# Minibinder design against a Caenimonas sedimenti DUF2917 protein

A tryptophan on a β-strand marks this site on the DUF2917 domain-containing protein from Caenimonas sedimenti. Around it lie aliphatic side chains, several acidic residues and a loop arginine. None of these 92-residue binders has been made or assayed; all structures and binding effects are predictions.

Target sequence: MLRPMESINVKPNVTRWFAVNLAEGATEELPPAEGRMVVHCRTGALWITHDGDPRDVILDENESYLVDRRDRMMVHALRGSGLEIEVGAG

Starting binder: NPHVKIINPKNPRESVREGERLLRELEELVRRVSGPDGEELRRYARAAKAALERVKQAVDAGDLELIERRGKIFEIVLENIIKLLEKVRAQQ

The two are predicted to dock like this:
């Protein structure tokens, strides 16, 4: 059973990338990662918040946010957006 | 595609001043809204403030293309505040 063994056995030294497309106005919850997480706004525009954090992170095209809290993160698409989520050891 | 047009890259500092003035007026209106709708409006207002700060940074850098892009984001967030205020008034 490769997937459970990979998730149990390994805090990999490799970076994994996940592509996500959000329609304008979409709001998605991203769960916290155990390691480093970076949200890259490739197209469009994003508004990112964390539960309990008064900050509002605004990303334009080709900007990135190094996730610096483990609280629940909400990603709000201000326009139709393409984003990549980078997850790695950290 | 915001319909609210505030940021003109050809006159960027006056545009920022107009944006700041409008945001202050909206913040006053938002302050008067109680309950969960008021809390949501205040979240949008904080997002608008953050977006305007990023326009100011682009203005300071003299980057016209960036002023335009960040300006549109600011305008989208402002439009969302206006839409929610209209929704709140319609629910009376």
């Amino acid at each position: 059973m490769l997937r459970p063994m990979e998730s149990i056995n390994v805090k990999p030294n490799v970076t994994r990338w996940f592509a996500v497309n959000l329609a304008e106005g979409a709001t998605e919850e991203l769960p916290p990662a155990e390691g480093r997480m970076v949200v890259h706004c490739r197209t469009g525009a994003l508004w990112i918040t964390h539960d309990g954090d008064p900050r509002d992170v605004i990303l334009d095209e080709n900007e990135s946010y190094l996730v610096d809290r483990r609280d629940r993160m909400m990603v709000h698409a201000l326009r139709g957006s393409g984003l990549e989520i980078e997850v790695g050891a950290g | 595609n915001p319909h609210v047009k505030i940021i003109n890259p050809k006159n960027p500092r006056e545009s920022v001043r107009e944006g700041e003035r409008l945001l202050r007026e909206l913040e006053e209106l938002v302050r008067r809204v109680s309950g969960p709708d008021g809390e949501e409006l205040r979240r949008y207002a904080r997002a608008a403030k953050a977006a305007l700060e990023r326009v100011k940074q682009a203005v300071d850098a003299g980057d016209l293309e960036l002023i335009e892009r960040r300006g549109k984001i600011f305008e989208i967030v402002l439009e969302n505040i206006i839409k929610l205020l209209e929704k709140v008034r319609a629910q009376q």

The binder meets the site with helix 2 and helix 3. Each trial mutates the incumbent, the best design so far, and is compared with it. Target residues are always labelled as such; all others are the binder's.

## 1. R46→F/R69→M/I73→W

R46 (helix 2) forms a salt bridge with target D56. On helix 3, R69 pairs with target D60, and I73 packs against target A45 and D60. Under these mutations, predicted affinity falls sharply. No reliable pose emerges; lost charge pairs and added bulk could both contribute.

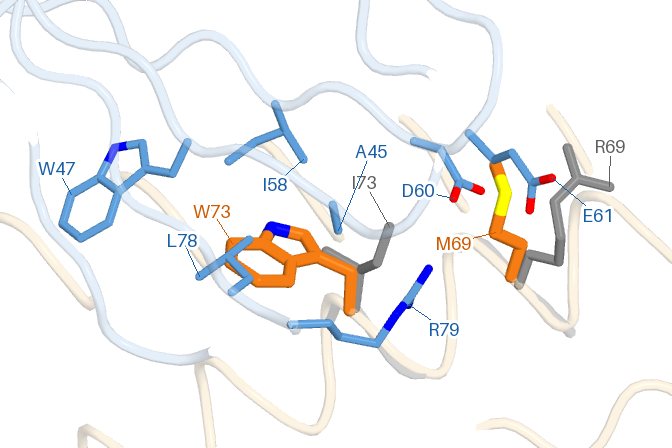
I73→W and R69→M overlaid on the earlier pose near target A45, D60 and L78, with old side chains gray, new ones orange and target residues blue. These views use one predicted model apiece and draw its polar contacts as dashes; a bond that most other predictions lack is treated as absent in the text.

## 2. Y44→K/R46→K/R69→K

Y44 (helix 2) lies against target W47, while both arginines hold target aspartates. Following these changes, the binder is expected to bind far less tightly. Its placement is uncertain. Lysine preserves the arginines' charge, so the missing aromatic ring is a plausible, though unisolated, cause.

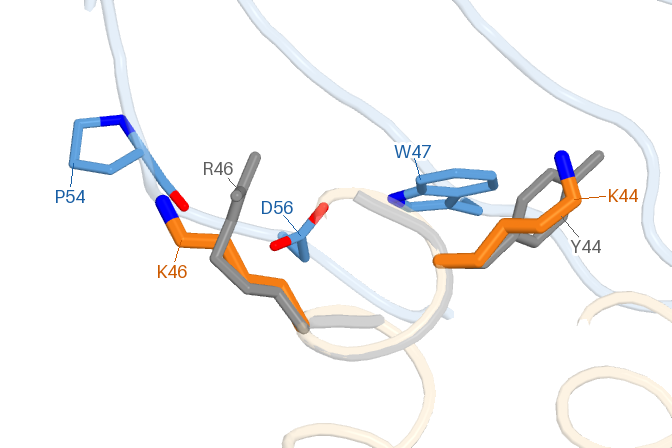
Y44→K and R46→K overlaid on the earlier pose beside target W47, P54 and D56.

## 3. R46→Q/A47→V/R54→G

Along helix 2, R46 pairs with target D56 and A47 touches target W47. R54 packs on target I58, hydrogen-bonds to its backbone and bridges to target E63. The computed verdict is a large loss. No dependable complex results, perhaps because two charges disappear and glycine weakens the helix.

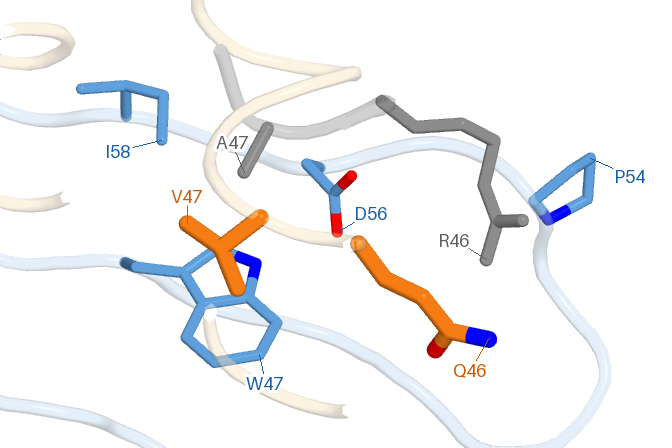
A47→V and R46→Q near target W47, D56 and I58.

## 4. Y44→W

Y44 touches only target W47. With tryptophan here, predicted affinity rises. W44 keeps that contact and also reaches target H76 and L78, so its broader ring probably covers more of this largely nonpolar patch. The variant becomes the incumbent.

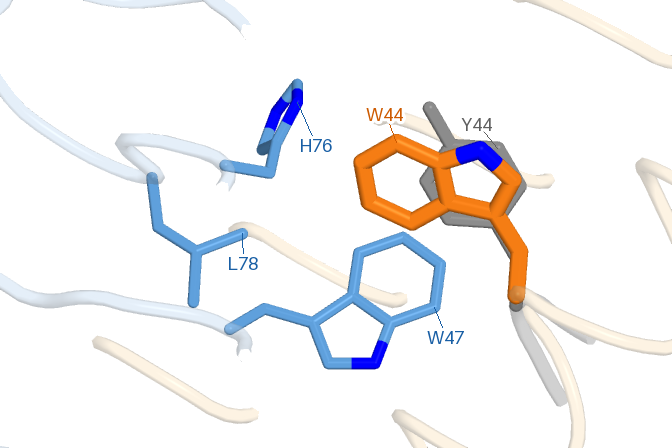
Y44→W beside target W47, H76 and L78.

## 5. R46→E/R54→L/I73→L

R46 contacts target P54 and D56, R54 holds target I58 and E63, and I73 rests on target A45 and D60. This variant is expected to bind much more weakly. It has no trustworthy pose. Removing two positive charges and adding a negative one likely suits the acidic surface poorly.

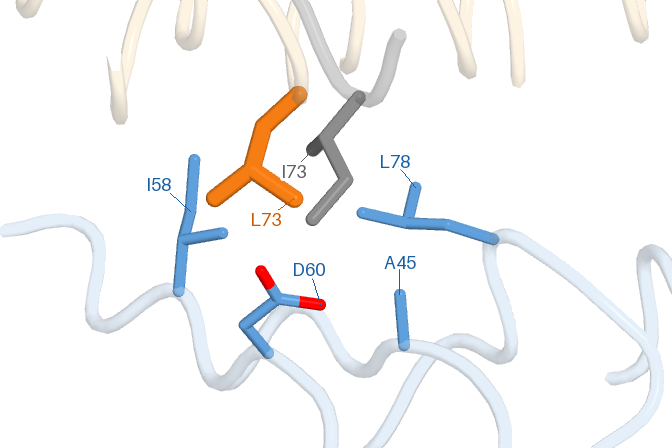
I73→L among target A45, I58, D60 and L78.

## 6. P9→A

P9 sits in a loop without lasting target contact. The predicted verdict is neutral. Alanine likewise stays clear of the target, and the incumbent stands.

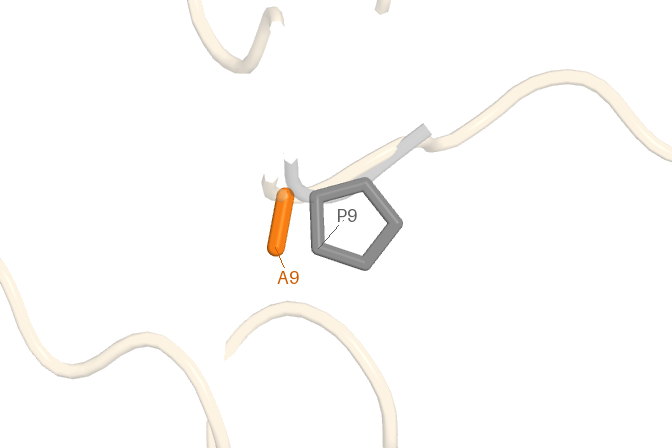
P9→A, with no target residue close enough to show.

## 7. A47→I/A50→Q/V77→I

A47 meets target W47, A50 (helix 2) grazes target D56 and I58, and V77 (helix 3) contacts target L78. Under these mutations, modelled affinity drops steeply. Both isoleucines keep the old contacts. Q50 packs against its two neighbors and hydrogen-bonds to the target D56 backbone, while R54 gains a bridge to target D60. These contacts do not explain the loss, though crowding is possible.

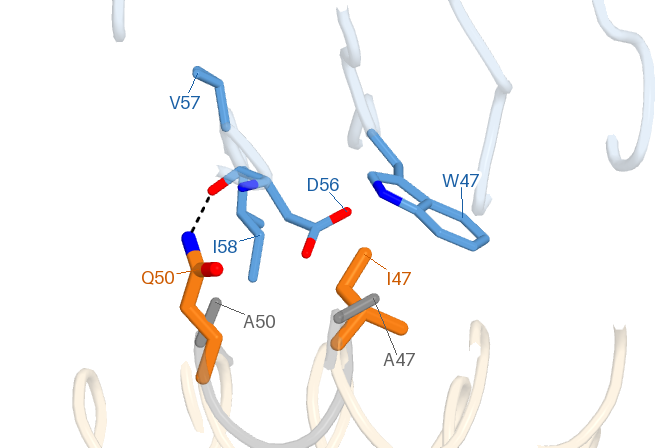
A47→I and A50→Q near target W47, D56 and I58.

## 8. A47→H

The methyl group of A47 sits against target W47. With histidine instead, the binder is predicted to bind far less tightly. No convincing pose is found. This lone mutation suggests there is too little room for a polar ring where the helix approaches the target tryptophan.

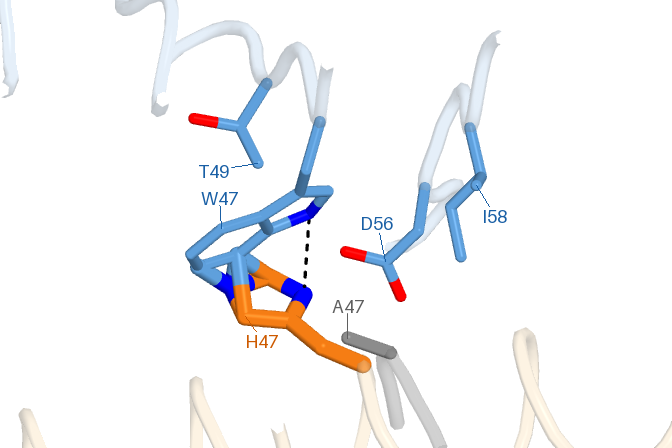
A47→H near target W47, T49, D56 and I58.

## 9. W44→R

W44 spans target W47, H76 and L78. The computed verdict on arginine is a heavy loss. The binder adopts a different pose, with R44 touching target G25 and hydrogen-bonding to the target E24 backbone. A flexible, charged side chain apparently cannot replace the ring as an anchor.

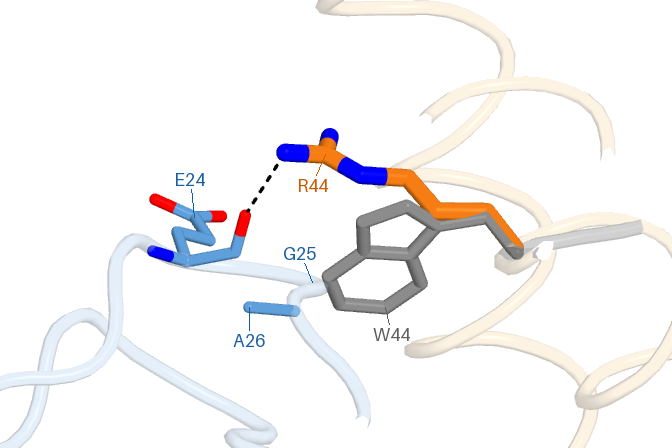
W44→R near target E24, G25 and A26, with the earlier binder overlaid on the variant's pose.

## 10. R43→F

R43 (helix 2) packs against target W47. Under this mutation, predicted affinity declines. F43 touches target W47, T49 and H76, but W44 loses its contact with target H76. The two rings may compete for the same surface.

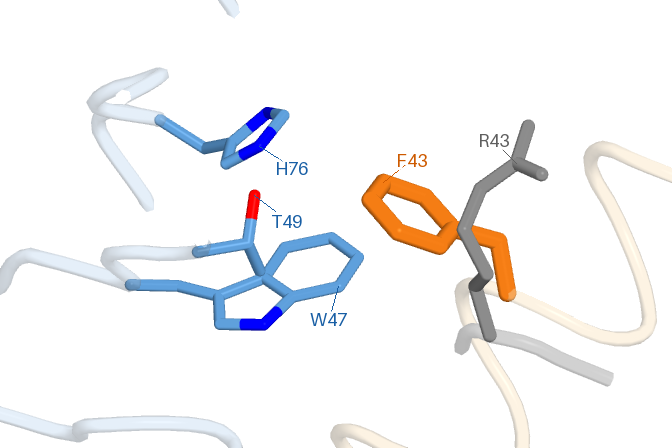
R43→F beside target W47, T49 and H76.

## 11. W44→L/A47→P/L78→I

W44 and A47 both meet target W47, and W44 also covers target H76 and L78. The binder's own L78 (helix 3) has no stable contact. Following these changes, much weaker binding is expected. The pose shifts: L44 lies on target G25, P47 brushes target T27 and H76, and I78 remains uninvolved. Losing the ring and putting proline in a helix are both plausible causes.

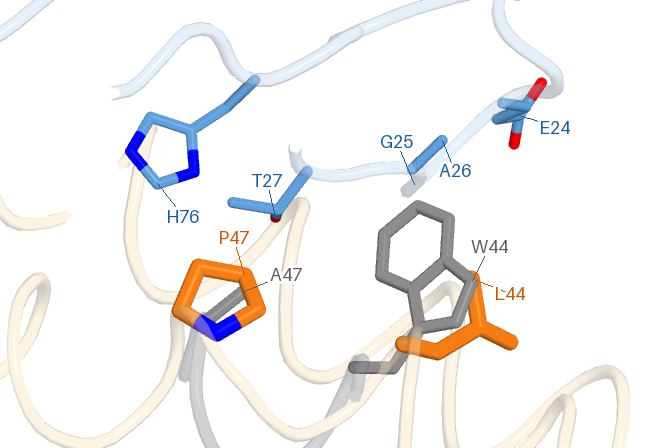
W44→L and A47→P near target G25, T27 and H76, with the earlier binder overlaid on the variant's pose.

## 12. L29→M/W44→L/A47→L

L29 (helix 1) makes no steady target contact, while W44 and A47 pack around target W47. The predicted verdict is a large loss. M29 stays uninvolved, and L44 only skims target W47. L47 reaches target W47, D56, I58 and L78, but bulk there seemingly cannot compensate for the missing ring.

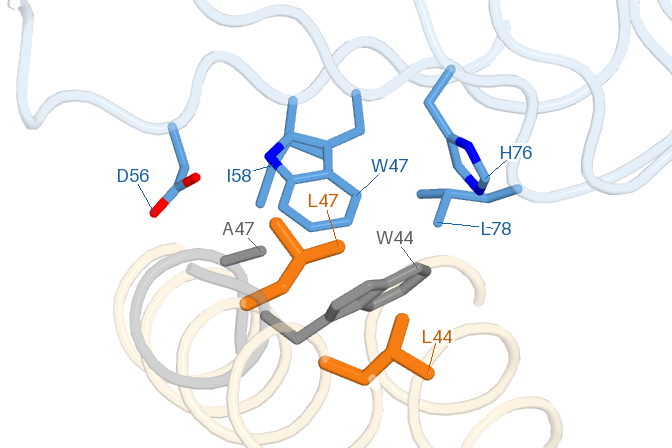
A47→L and W44→L near target W47, I58, H76 and L78.

## 13. R46→K/I73→V/V77→I

R46 contacts target P54 and D56, I73 target A45 and D60, and V77 target L78. Under these mutations, computed affinity is about unchanged. K46 keeps the salt bridge and hydrogen-bonds to the target P54 backbone. V73 touches its surroundings only lightly, and I77 still meets target L78. Preserving charge and hydrophobic character probably explains the tolerance. The incumbent stays.

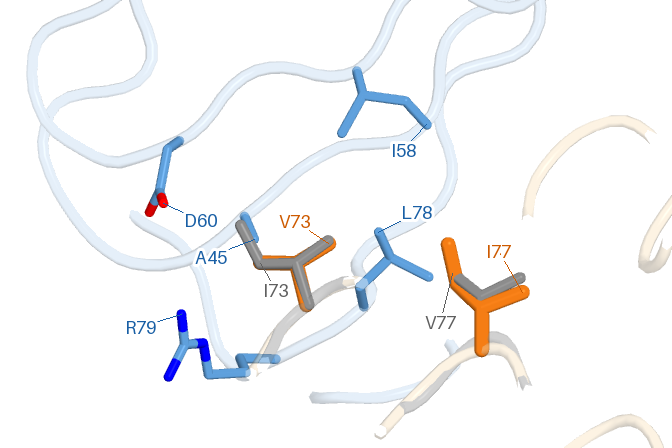
I73→V and V77→I near target A45, D60 and L78.

## 14. P9→A/R42→A/K72→E

None of P9, R42 (helix 2) or K72 (helix 3) contacts the target steadily. Following these changes, the binder is predicted to bind more tightly. E72 forms a salt bridge with target R79, while both alanines remain out of contact. The new charge pair is the likeliest reason, since P9→A alone was neutral, but R42→A may contribute. All three carry forward.

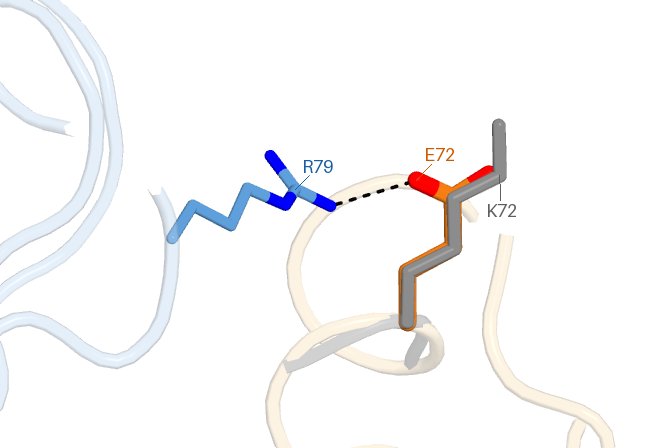
K72→E beside target R79.

## 15. R43→E/R54→N/E72→A

R43 lies on target W47, R54 holds target I58 and E63, and E72 pairs with target R79. The modelled verdict is a large loss. E43 retains its packing, but N54 and A72 merely brush target I58 and R79, respectively. A50 gains contact with target D56, and R46 leaves target P54. The two broken salt bridges are probably responsible, though neither is tested alone.

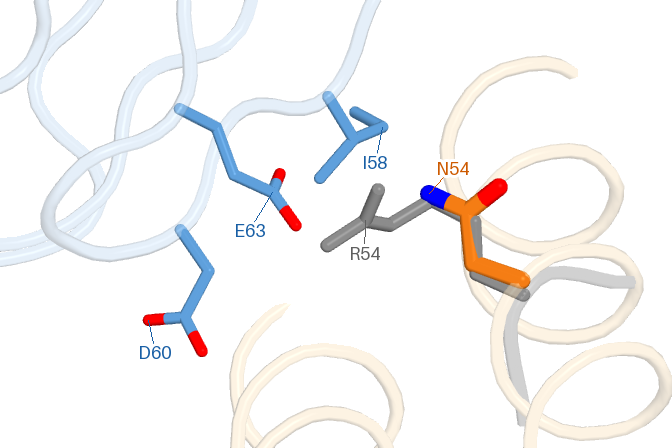
R54→N near target I58, D60 and E63.

## 16. N1→Q/I6→V/E79→D

Loop residues N1 and I6, and E79 on helix 3, have no lasting target contacts. Under these conservative mutations, predicted affinity holds about level. The replacements also make none, and are not kept.

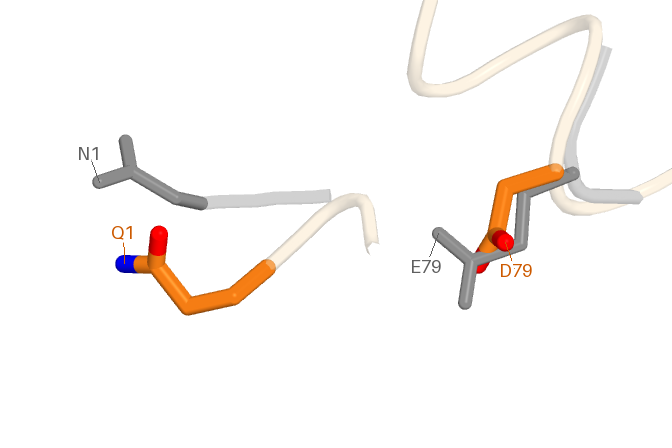
N1→Q and E79→D, with no target residue close enough to show.

## 17. L29→R/A45→M/L66→K

L29 (helix 1), A45 (helix 2) and L66 (helix 3) all lack steady target contacts. Following these changes, tighter binding is expected, and the variant becomes the incumbent. No new side chain engages the target, so contacts do not explain the gain. Altered helix packing or added positive charge might.

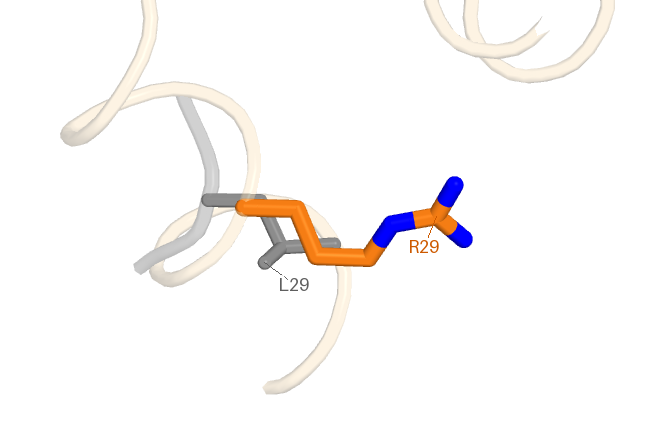
L29→R, with no target residue close enough to show.

## The resulting design

The best design is that of trial 17, which carries P9→A/L29→R/R42→A/Y44→W/A45→M/L66→K/K72→E. It has a confidently modelled interface and is predicted to bind far better than the starting binder.

Final binder: NPHVKIINAKNPRESVREGERLLRELEERVRRVSGPDGEELARWMRAAKAALERVKQAVDAGDLEKIERRGEIFEIVLENIIKLLEKVRAQQ

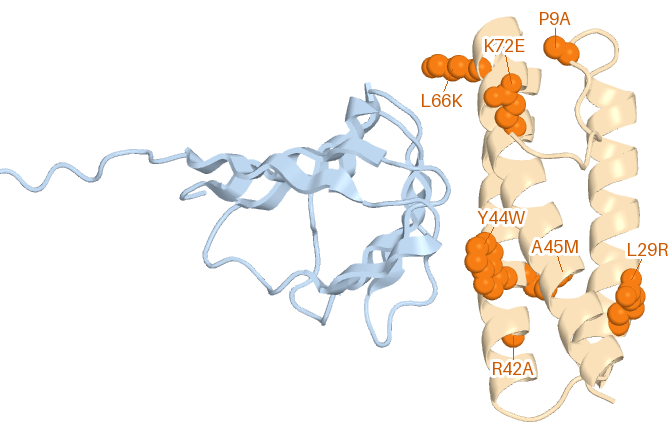
The final complex, with the target pale blue, the binder pale orange and side chains that differ from the start as orange spheres.

## What the target wants

The predictions favor a broad aromatic ring at binder position 44, with tryptophan covering target W47, H76 and L78. Beside it, they favor R43 over phenylalanine and a small alanine at 47; every variant replacing that alanine fares far worse, though only histidine is tested alone. On helix 3, aliphatic I73, I76 and V77 cover target A45, L78 and R79, and a modest exchange of sizes at 73 and 77 is tolerated.

Around this core, the models favor complementary charges. Arginine or lysine at 46 meets target D56, R54 and R70 meet target E63, R69 meets target D60 and E61, and glutamate at 72 meets target R79. Support for these pairs comes from modelled contacts and combined mutations, so their individual worth is uncertain.

The predictions argue against losing the ring at 44, adding a rival ring at 43, placing bulk or proline at 47, and stripping away the salt bridges, even when a replacement makes new contacts.